Mutating a Nanobody Against an Archaeal Methyltransferase Domain Protein

The starting design is a nanobody (VHH) that lays its three CDR loops and part of its framework against a methyltransferase type 11 domain-containing protein from a Thermoproteota archaeon. All structures here are computed, and every verdict on binding is a prediction drawn from scoring a modelled interface, not a measurement.

Target sequence, possibly a single domain of the protein: MLSIGYRLLYSYVDSFRLTKVAHYSRLLRVIRYLPPLRTVVDIGAGYGIISDLIHLAVGTLYLIEKNPVLLEKIRSKTHEFENVETILADALNLPFTDDFADLVYFHDSFDEISDKVLALQEAERIIKRGGYLAVLDWDRGRLTTRIKEILLRRMGFPVNCWNLKEITSVIKGTGLRIMVARSNIDGSMTILAKKEKS

Starting nanobody: QVKLQESGGGLVQPGESLTLSCAVSVRDFSSYFMGWYRQAPGKQREMVASISSRGRTSYLDSVKGRFTVSRDNTKNTVKLQMNSLKPEDTAIYYCNALRVDEDRKLNYWGQGTQVTVSS

Folding the sequences together gives this model.
Amino acid sequence: MLSIGYRLLYSYVDSFRLTKVAHYSRLLRVIRYLPPLRTVVDIGAGYGIISDLIHLAVGTLYLIEKNPVLLEKIRSKTHEFENVETILADALNLPFTDDFADLVYFHDSFDEISDKVLALQEAERIIKRGGYLAVLDWDRGRLTTRIKEILLRRMGFPVNCWNLKEITSVIKGTGLRIMVARSNIDGSMTILAKKEKS
Amino acid sequence: QVKLQESGGGLVQPGESLTLSCAVSVRDFSSYFMGWYRQAPGKQREMVASISSRGRTSYLDSVKGRFTVSRDNTKNTVKLQMNSLKPEDTAIYYCNALRVDEDRKLNYWGQGTQVTVSS
């Protein structure tokens, strides 16, 4: 049984997540110069922090979440948006045809995925030729991320953060071309990769 | 007209097995992502098992090792083998057929079949 101190620390640690504006800004910096994005897939939509804003910038937004409690919270926020679809599914077995999406992104969700290699392979499968992968998450190469990971694990969260080299190595192994790979000062990382047309 | 019909539900004792079956009347069944979902009274509907058009499967953590999903593309059927049933598996089980392609989302649900595991 976690103590009252751990429950309070969990609430406090959760408040370190970026504000809605900051989260949107990180994704916007990645996508603002891309061709128009008609079909976009958000893998592990979680608390839906950016979904109610990002839908304004894309044609159709698909929100993938395997936790039914979290999905219901997202649905309650987004049910009135005509261009947002929610799907209860596992990132390891995505319900999309090959070459489906213009952009697939992981935003603060990759650290909780159990089989990161398979998830990236599934993401590559559904990305259109000429489409993109984005990963926006915490970089385990930063000390602050390692400390956060230890604290979150002690609180029972199944986080397993990777460093920039680990993630980019797997992405290259799928055949995607890295366009941007940055370790940011705030402890986060930003990766953009492209699926070649041929 | 698309129709999904579940069968095989019933009342069983803990530790027993059931096989659910879903007969699906769609064109191009092999292209659909198939899933089994369940909903207990007062709870949210949850994914229990899924099987892609290529046969890849995924399972809810609490049923891994006990449940097996399979499909037969020649008979247009999806099955859920449920072994070592527990009282917490009691729910209405729904078959789902889903295909999401470039301009369409085709999403069909069955009417559900009750599975009750006595306590």

Residues are numbered sequentially along each chain, without an antibody numbering scheme. The nanobody is centred on a target loop running from A89 to F100. In CDR1, F33 rests on target N93, L94 and P95. In CDR2, S50 and the backbone of R56 hydrogen-bond to target N93, and S58 to target D90, while R54 and R56 form salt bridges with target D98 and E122, respectively.

In CDR3, L98 meets target P95, and V100 nestles against target Y62, F96 and F100. Binder E102 pairs with target R38 and K128, and binder K105 with target E85. From the framework, Y37 and M47 cover target L88, with Y37 also hydrogen-bonding to its backbone, and Q44 touches target E72. Each design is made from the best one so far, called the baseline, and compared with it. Mutations are always in the binder.

1. F33V in CDR1 and L98F in CDR3 together leave the modelled interaction about as strong as before. The small valine only grazes target N93, L94 and P95, where the ring used to lie, while F98 keeps target P95 and reaches target I87. Elsewhere, binder Y37 loses its hydrogen bond, and binder Q44 and R56 gain bonds to the target backbone. Gains may offset losses, although the pair does not separate their effects. The starting design remains the baseline.

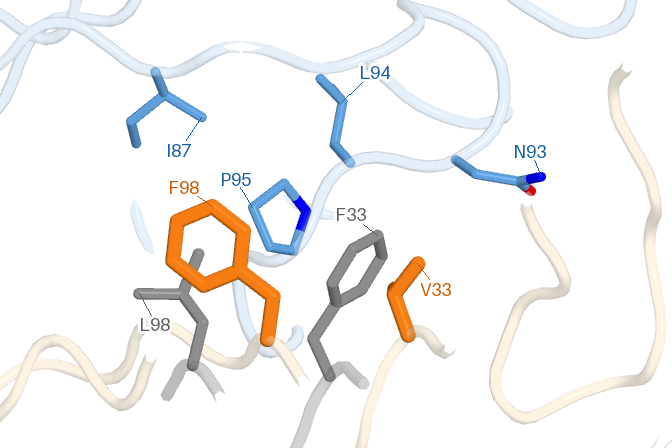
F33V and L98F are shown near target I87, N93, L94 and P95, with old side chains in gray, new ones in orange and target residues in blue. Throughout, dashed lines are the polar contacts of just the one model drawn; the text goes by what most predictions agree on, which may be fewer bonds.

2. I51F, in CDR2, underperforms in silico. The isoleucine only brushes target N93, and the phenylalanine finds no lasting contact, although binder R54 now touches target R125. The contacts do not explain the decline; perhaps the larger ring disturbs the shape of CDR2. The mutation is dropped.

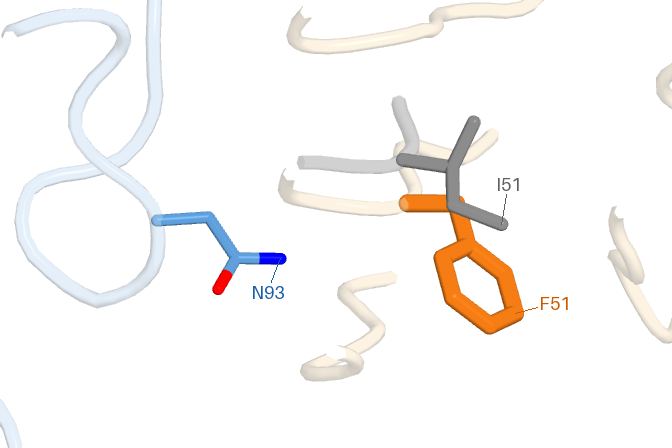
I51F is shown beside target N93.

3. With F33V in CDR1 and S50Y in CDR2, the design is far inferior by the score. In the baseline, F33 covers target N93 to P95 and S50 hydrogen-bonds to target N93. The mutant cannot be placed reliably on the target, so its contacts are unknown. A tyrosine may be too large for the serine's niche, and F33V is tolerated in design 1, but it has a different partner there, so neither mutation can take the blame alone. Both are discarded.

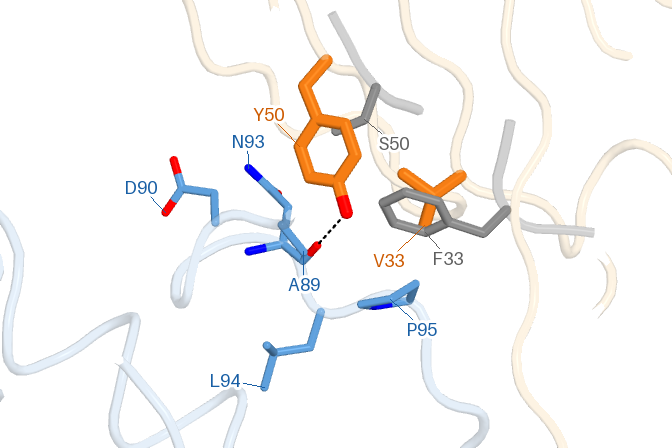
F33V and S50Y are shown with target A89, D90, N93, L94 and P95.

4. S58G, in CDR2, makes the modelled interaction much weaker. Serine hydrogen-bonds to target D90 and sits against target N93, whereas glycine keeps only a faint touch on the latter. The bond from binder Y37 to the backbone of target L88 also disappears. A hydroxyl is a good partner for an aspartate, and its removal, perhaps with added backbone flexibility, probably accounts for the loss. S58 stays.

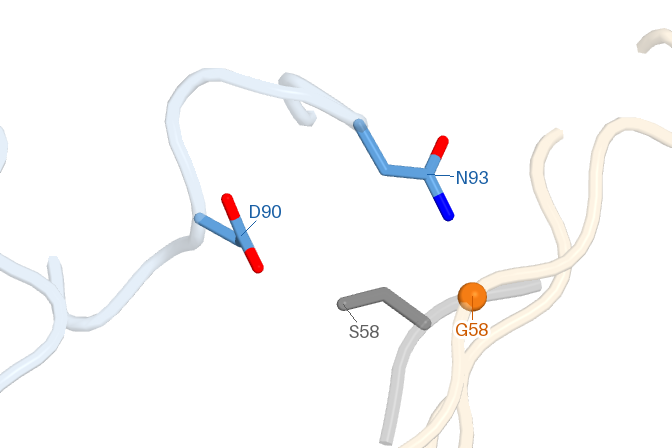
S58G is shown next to target D90 and N93.

5. S50G, also in CDR2, is inferior by the score. Glycine cannot make the serine's hydrogen bond to target N93. Binder S58 switches its bond from target D90 to N93, and binder F33 slips off target L94. A new backbone bond between binder V100 and target T97 does not make up the difference. The two serines seem to work best when each serves its own partner, and S50 is retained.

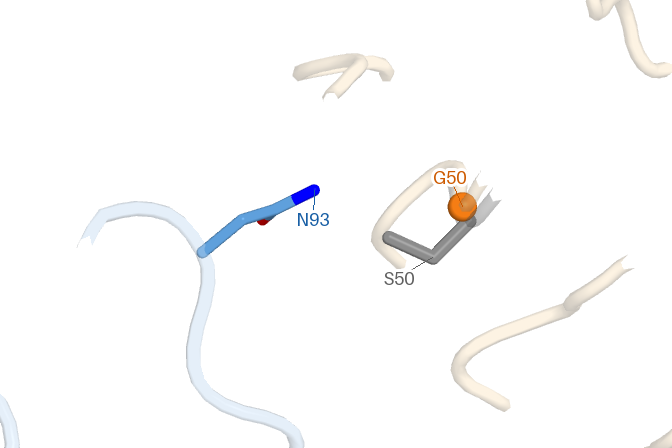
S50G is shown with target N93.

6. The design combining F33I in CDR1 with R56Y in CDR2 underperforms by a wide margin in silico. Isoleucine still meets target N93 and P95 but misses L94. Tyrosine preserves the backbone hydrogen bond to target N93, yet has no charge to pair with target E122. Farther off, binder E102 loses its salt bridges, although CDR3 gains contacts with target P95 and T97. The missing charge pairs are a plausible cause, but the two mutations are not separated here, and neither is kept.

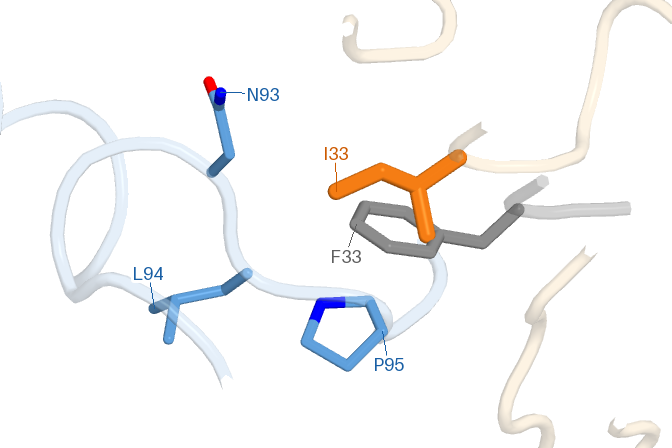
F33I is shown against target N93, L94 and P95.

7. When CDR1 carries F33G alone, the modelled interaction gets weaker. The ring's packing on target N93, L94 and P95 vanishes, and binder S58 no longer rests against target N93. Binder R99 and V100 pick up contacts with target T97 and P95, respectively, without restoring the score. Aromatic rings stack well on proline, and leaving that surface uncovered is the likely cost. The baseline is still the starting design.

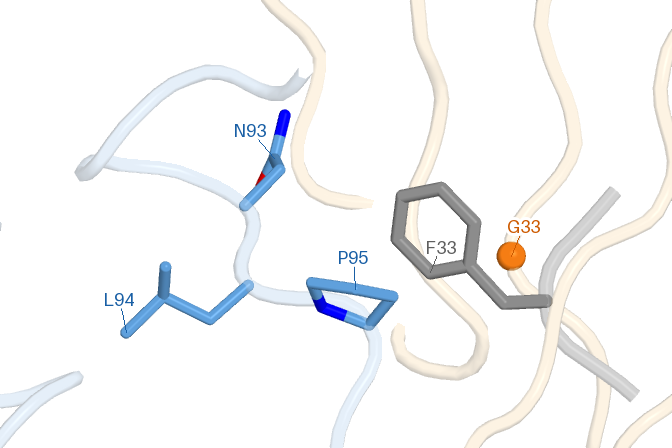
F33G is shown with target N93, L94 and P95.

8. K105F, in CDR3, outperforms the baseline in silico. The lysine's salt bridge to target E85 gives way to a ring lying on Y62, E85 and I87 in the target's strands, and binder L98 now reaches target I87 as well. An exposed salt bridge is often worth little because water competes for both charges, so covering this largely nonpolar patch is probably the better trade. The K105F design becomes the baseline.

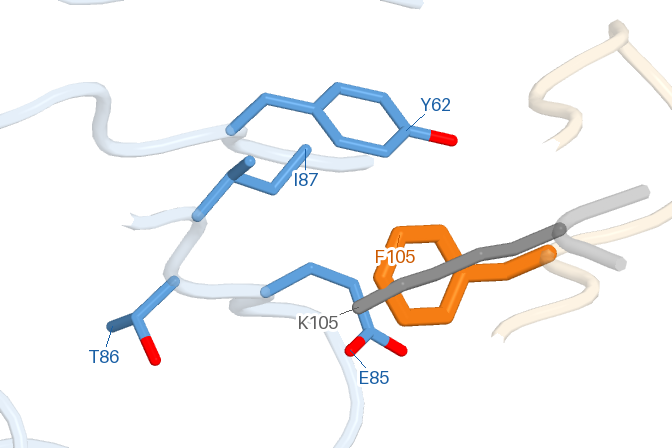
K105F is shown among target Y62, E85, T86 and I87.

9. L98E, in CDR3, is far inferior to the new baseline by the score. Leucine spans target I87 and P95, while glutamate retains only the proline. Binder F33 loses its packing on target N93, and binder F105 on target E85, though V100 adds backbone bonds to the target loop. The likely penalty is that of stripping water from a carboxylate in nonpolar surroundings. L98 is kept.

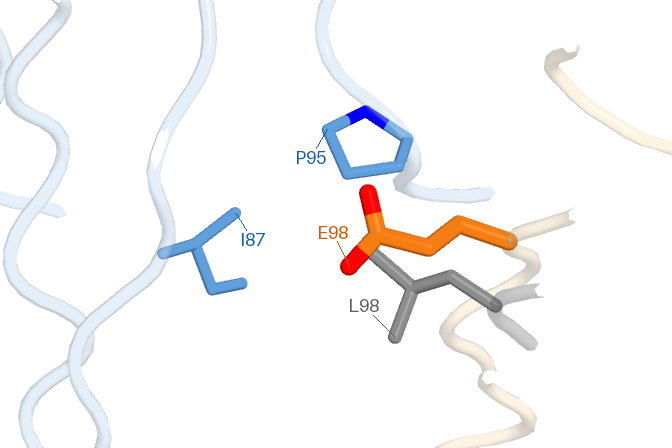
L98E is shown near target I87 and P95.

10. R56Y, now alone in CDR2, leaves the modelled interaction much weaker. Arginine lies along target N93 and E122, bonding to the first through its backbone and forming a salt bridge with the second. Tyrosine gives all this up for a glancing touch on target N93. Arginine's length and charge appear well suited to linking the target's loop and helix, which suggests that R56Y also contributes to the decline in design 6. It is not carried forward.

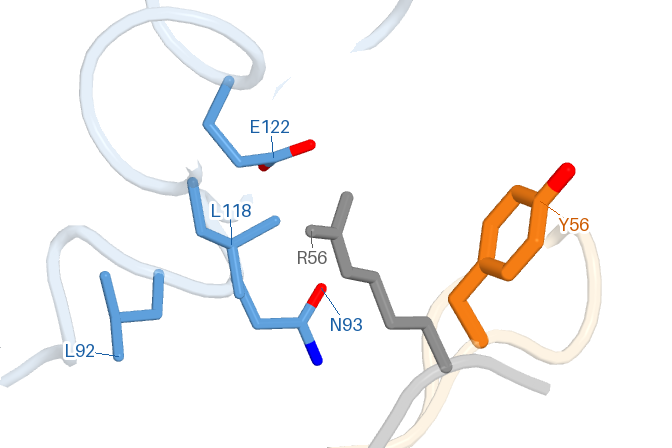
R56Y is shown with target L92, N93, L118 and E122.

11. L98Y, in CDR3, underperforms severely in silico. The leucine rests on target I87 and P95, but the tyrosine design yields no trustworthy arrangement of the complex to compare. Ring size alone is an incomplete explanation, since phenylalanine is accommodated in design 1. The hydroxyl may be unwelcome here, or a ring may lack room alongside binder F33 and F105, both absent from that design. The baseline stands.

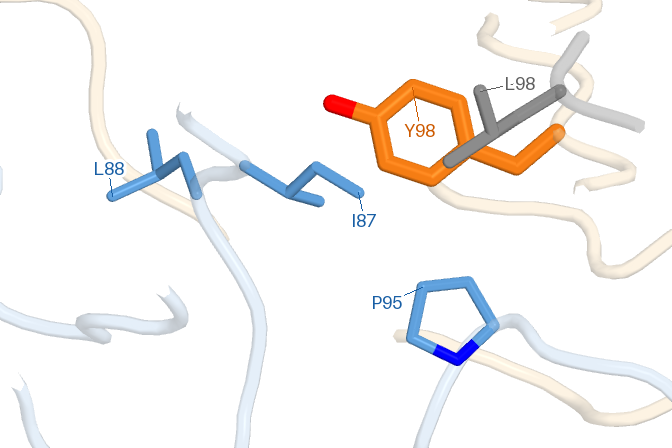
L98Y is shown beside target I87, L88 and P95.

12. Pairing D101Y with F105W in CDR3 gives a design that is greatly inferior by the score. In the baseline, D101 merely skims target Y62 and F100, while F105 covers target Y62, E85 and I87. The mutant's placement is too uncertain for new contacts to be read. Two enlarged side chains might crowd the area around target Y62, but either could be responsible, and both are set aside.

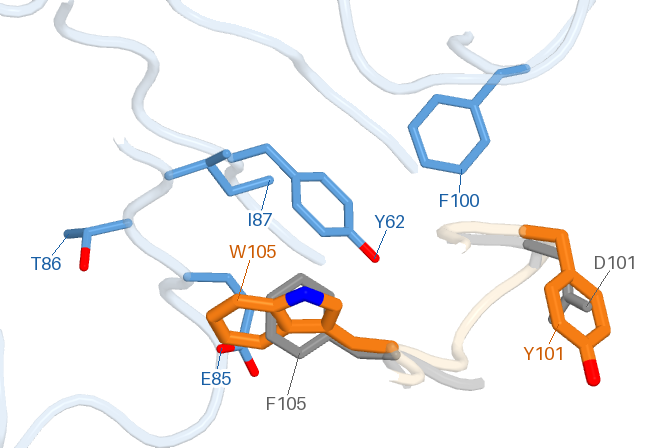
D101Y and F105W are shown with target Y62, E85, T86, I87 and F100.

13. With R99Y and V100I in CDR3, the modelled interaction gets stronger. R99 has no stable partner, whereas Y99 lies against target T97. I100 keeps the valine's contacts with target Y62, F96 and F100 and adds a backbone-to-backbone hydrogen bond with target T97. Binder D101 also settles on that threonine, although binder L98 loses target I87. A fuller fit among the aromatic rings and a closer approach to the loop may both help, so the credit belongs to the pair. Both join K105F in the baseline.

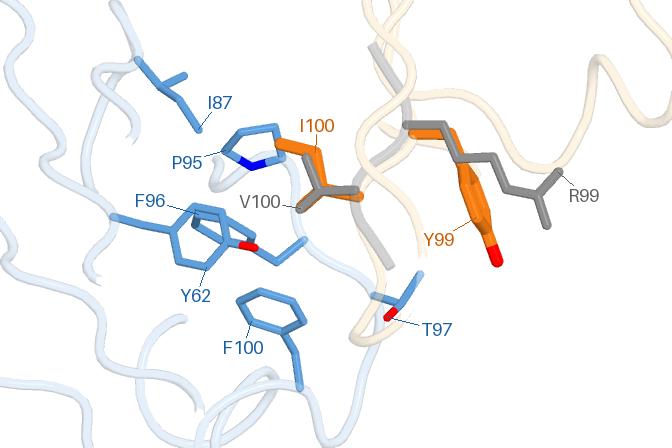
R99Y and V100I are shown with target Y62, I87, P95, F96, T97 and F100.

14. I100T, in CDR3, underperforms this baseline in silico. Threonine still touches target Y62, F96 and F100, but the backbone bond to target T97 is lost, as is binder D101's contact there. Threonine is branched like valine and isoleucine, yet it brings a hydroxyl to an aromatic cluster that probably prefers hydrocarbon. I100 is retained.

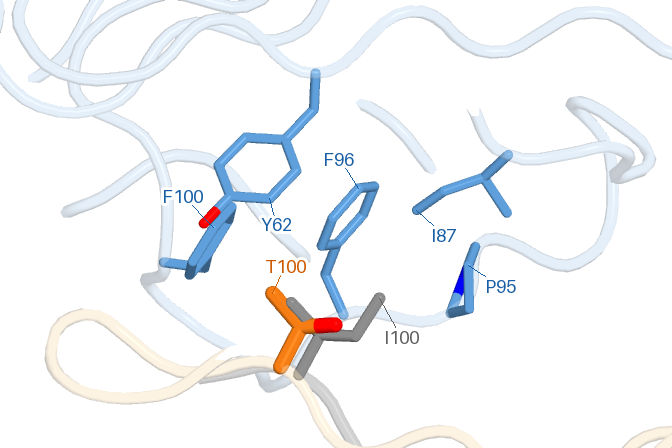
I100T is shown amid target Y62, I87, P95, F96 and F100.

15. By the score, S50R in CDR2 with D101E in CDR3 is inferior. Arginine trades the serine's hydrogen bond to target N93 for contact with target A89, and glutamate leaves target T97 to hover near target Y62 and F100. Binder Y99 and I100 also lose their hold on target T97, and scattered new contacts do not compensate. The losses at these two target loop residues, N93 and T97, may both matter, and neither mutation is adopted.

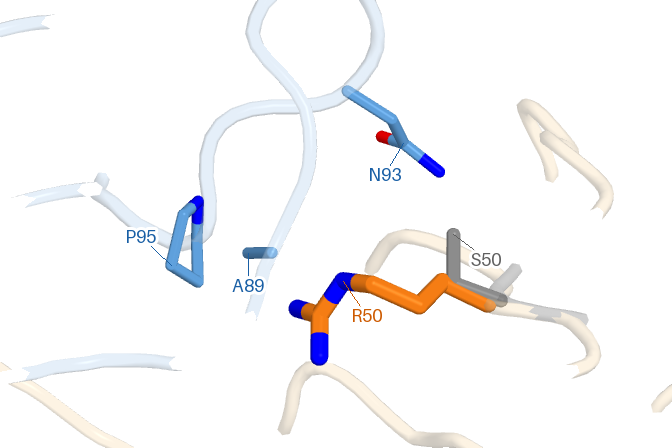
S50R is shown near target A89, N93 and P95.

16. F105Y, in CDR3, performs on a par with the baseline in silico. Tyrosine stays on target Y62 and E85 but no longer covers target I87, and its hydroxyl gains no hydrogen bond to the target. The six-membered ring shared by both residues seems to supply most of the benefit. F105 stays in place.

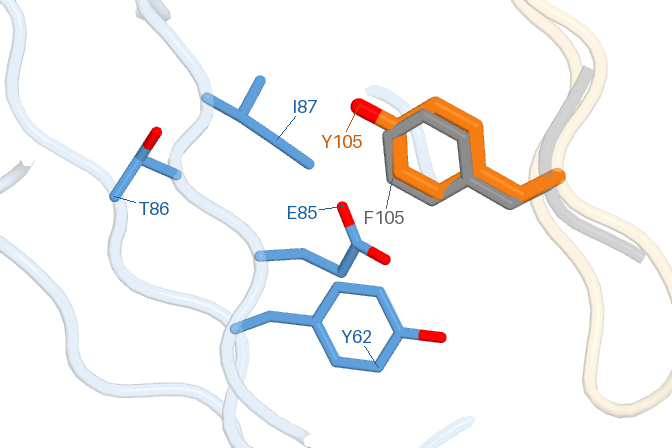
F105Y is shown with target Y62, E85, T86 and I87.

The best design overall is design 13, which carries R99Y, V100I and K105F. It is far superior to the starting nanobody by the score, and its interface is predicted with confidence.

Final nanobody: QVKLQESGGGLVQPGESLTLSCAVSVRDFSSYFMGWYRQAPGKQREMVASISSRGRTSYLDSVKGRFTVSRDNTKNTVKLQMNSLKPEDTAIYYCNALYIDEDRFLNYWGQGTQVTVSS

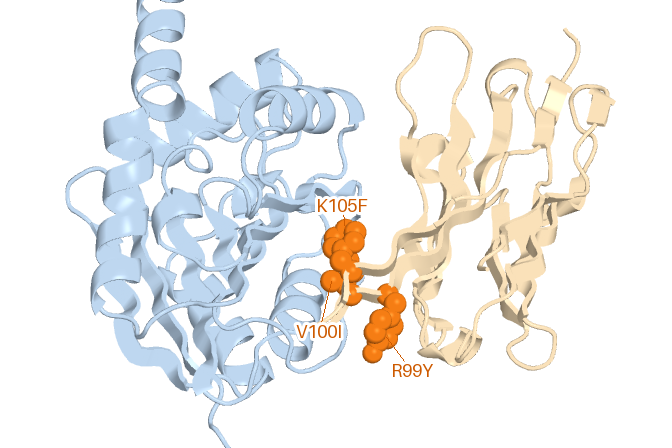
The whole final complex is shown with the target in pale blue, the binder in pale orange and the side chains from R99Y, V100I and K105F as orange spheres.

Against this target, the predictions favor a binder that combines close polar contacts in CDR2 with nonpolar packing in CDR1 and CDR3. On the polar side, they call for small hydroxyl side chains at binder positions 50 and 58, facing target N93 and D90, and an arginine at 56 to reach target E122. The final design also retains the salt bridges of binder R54 and E102 and the framework contact of Y37, though no mutation tests them directly.

On the nonpolar side, the predictions favor phenylalanine at 33 and leucine at 98 around target P95, isoleucine at 100 against target Y62, F96 and F100 together with tyrosine at 99 on target T97, and phenylalanine or tyrosine at 105 over the target's strands. They disfavor glycine at 33, 50 or 58, phenylalanine at 51, tyrosine at 56, glutamate or tyrosine at 98, and threonine at 100. Bulky residues at 50, tyrosine or glutamate at 101, and tryptophan at 105 also look best avoided, although that evidence comes only from paired mutations.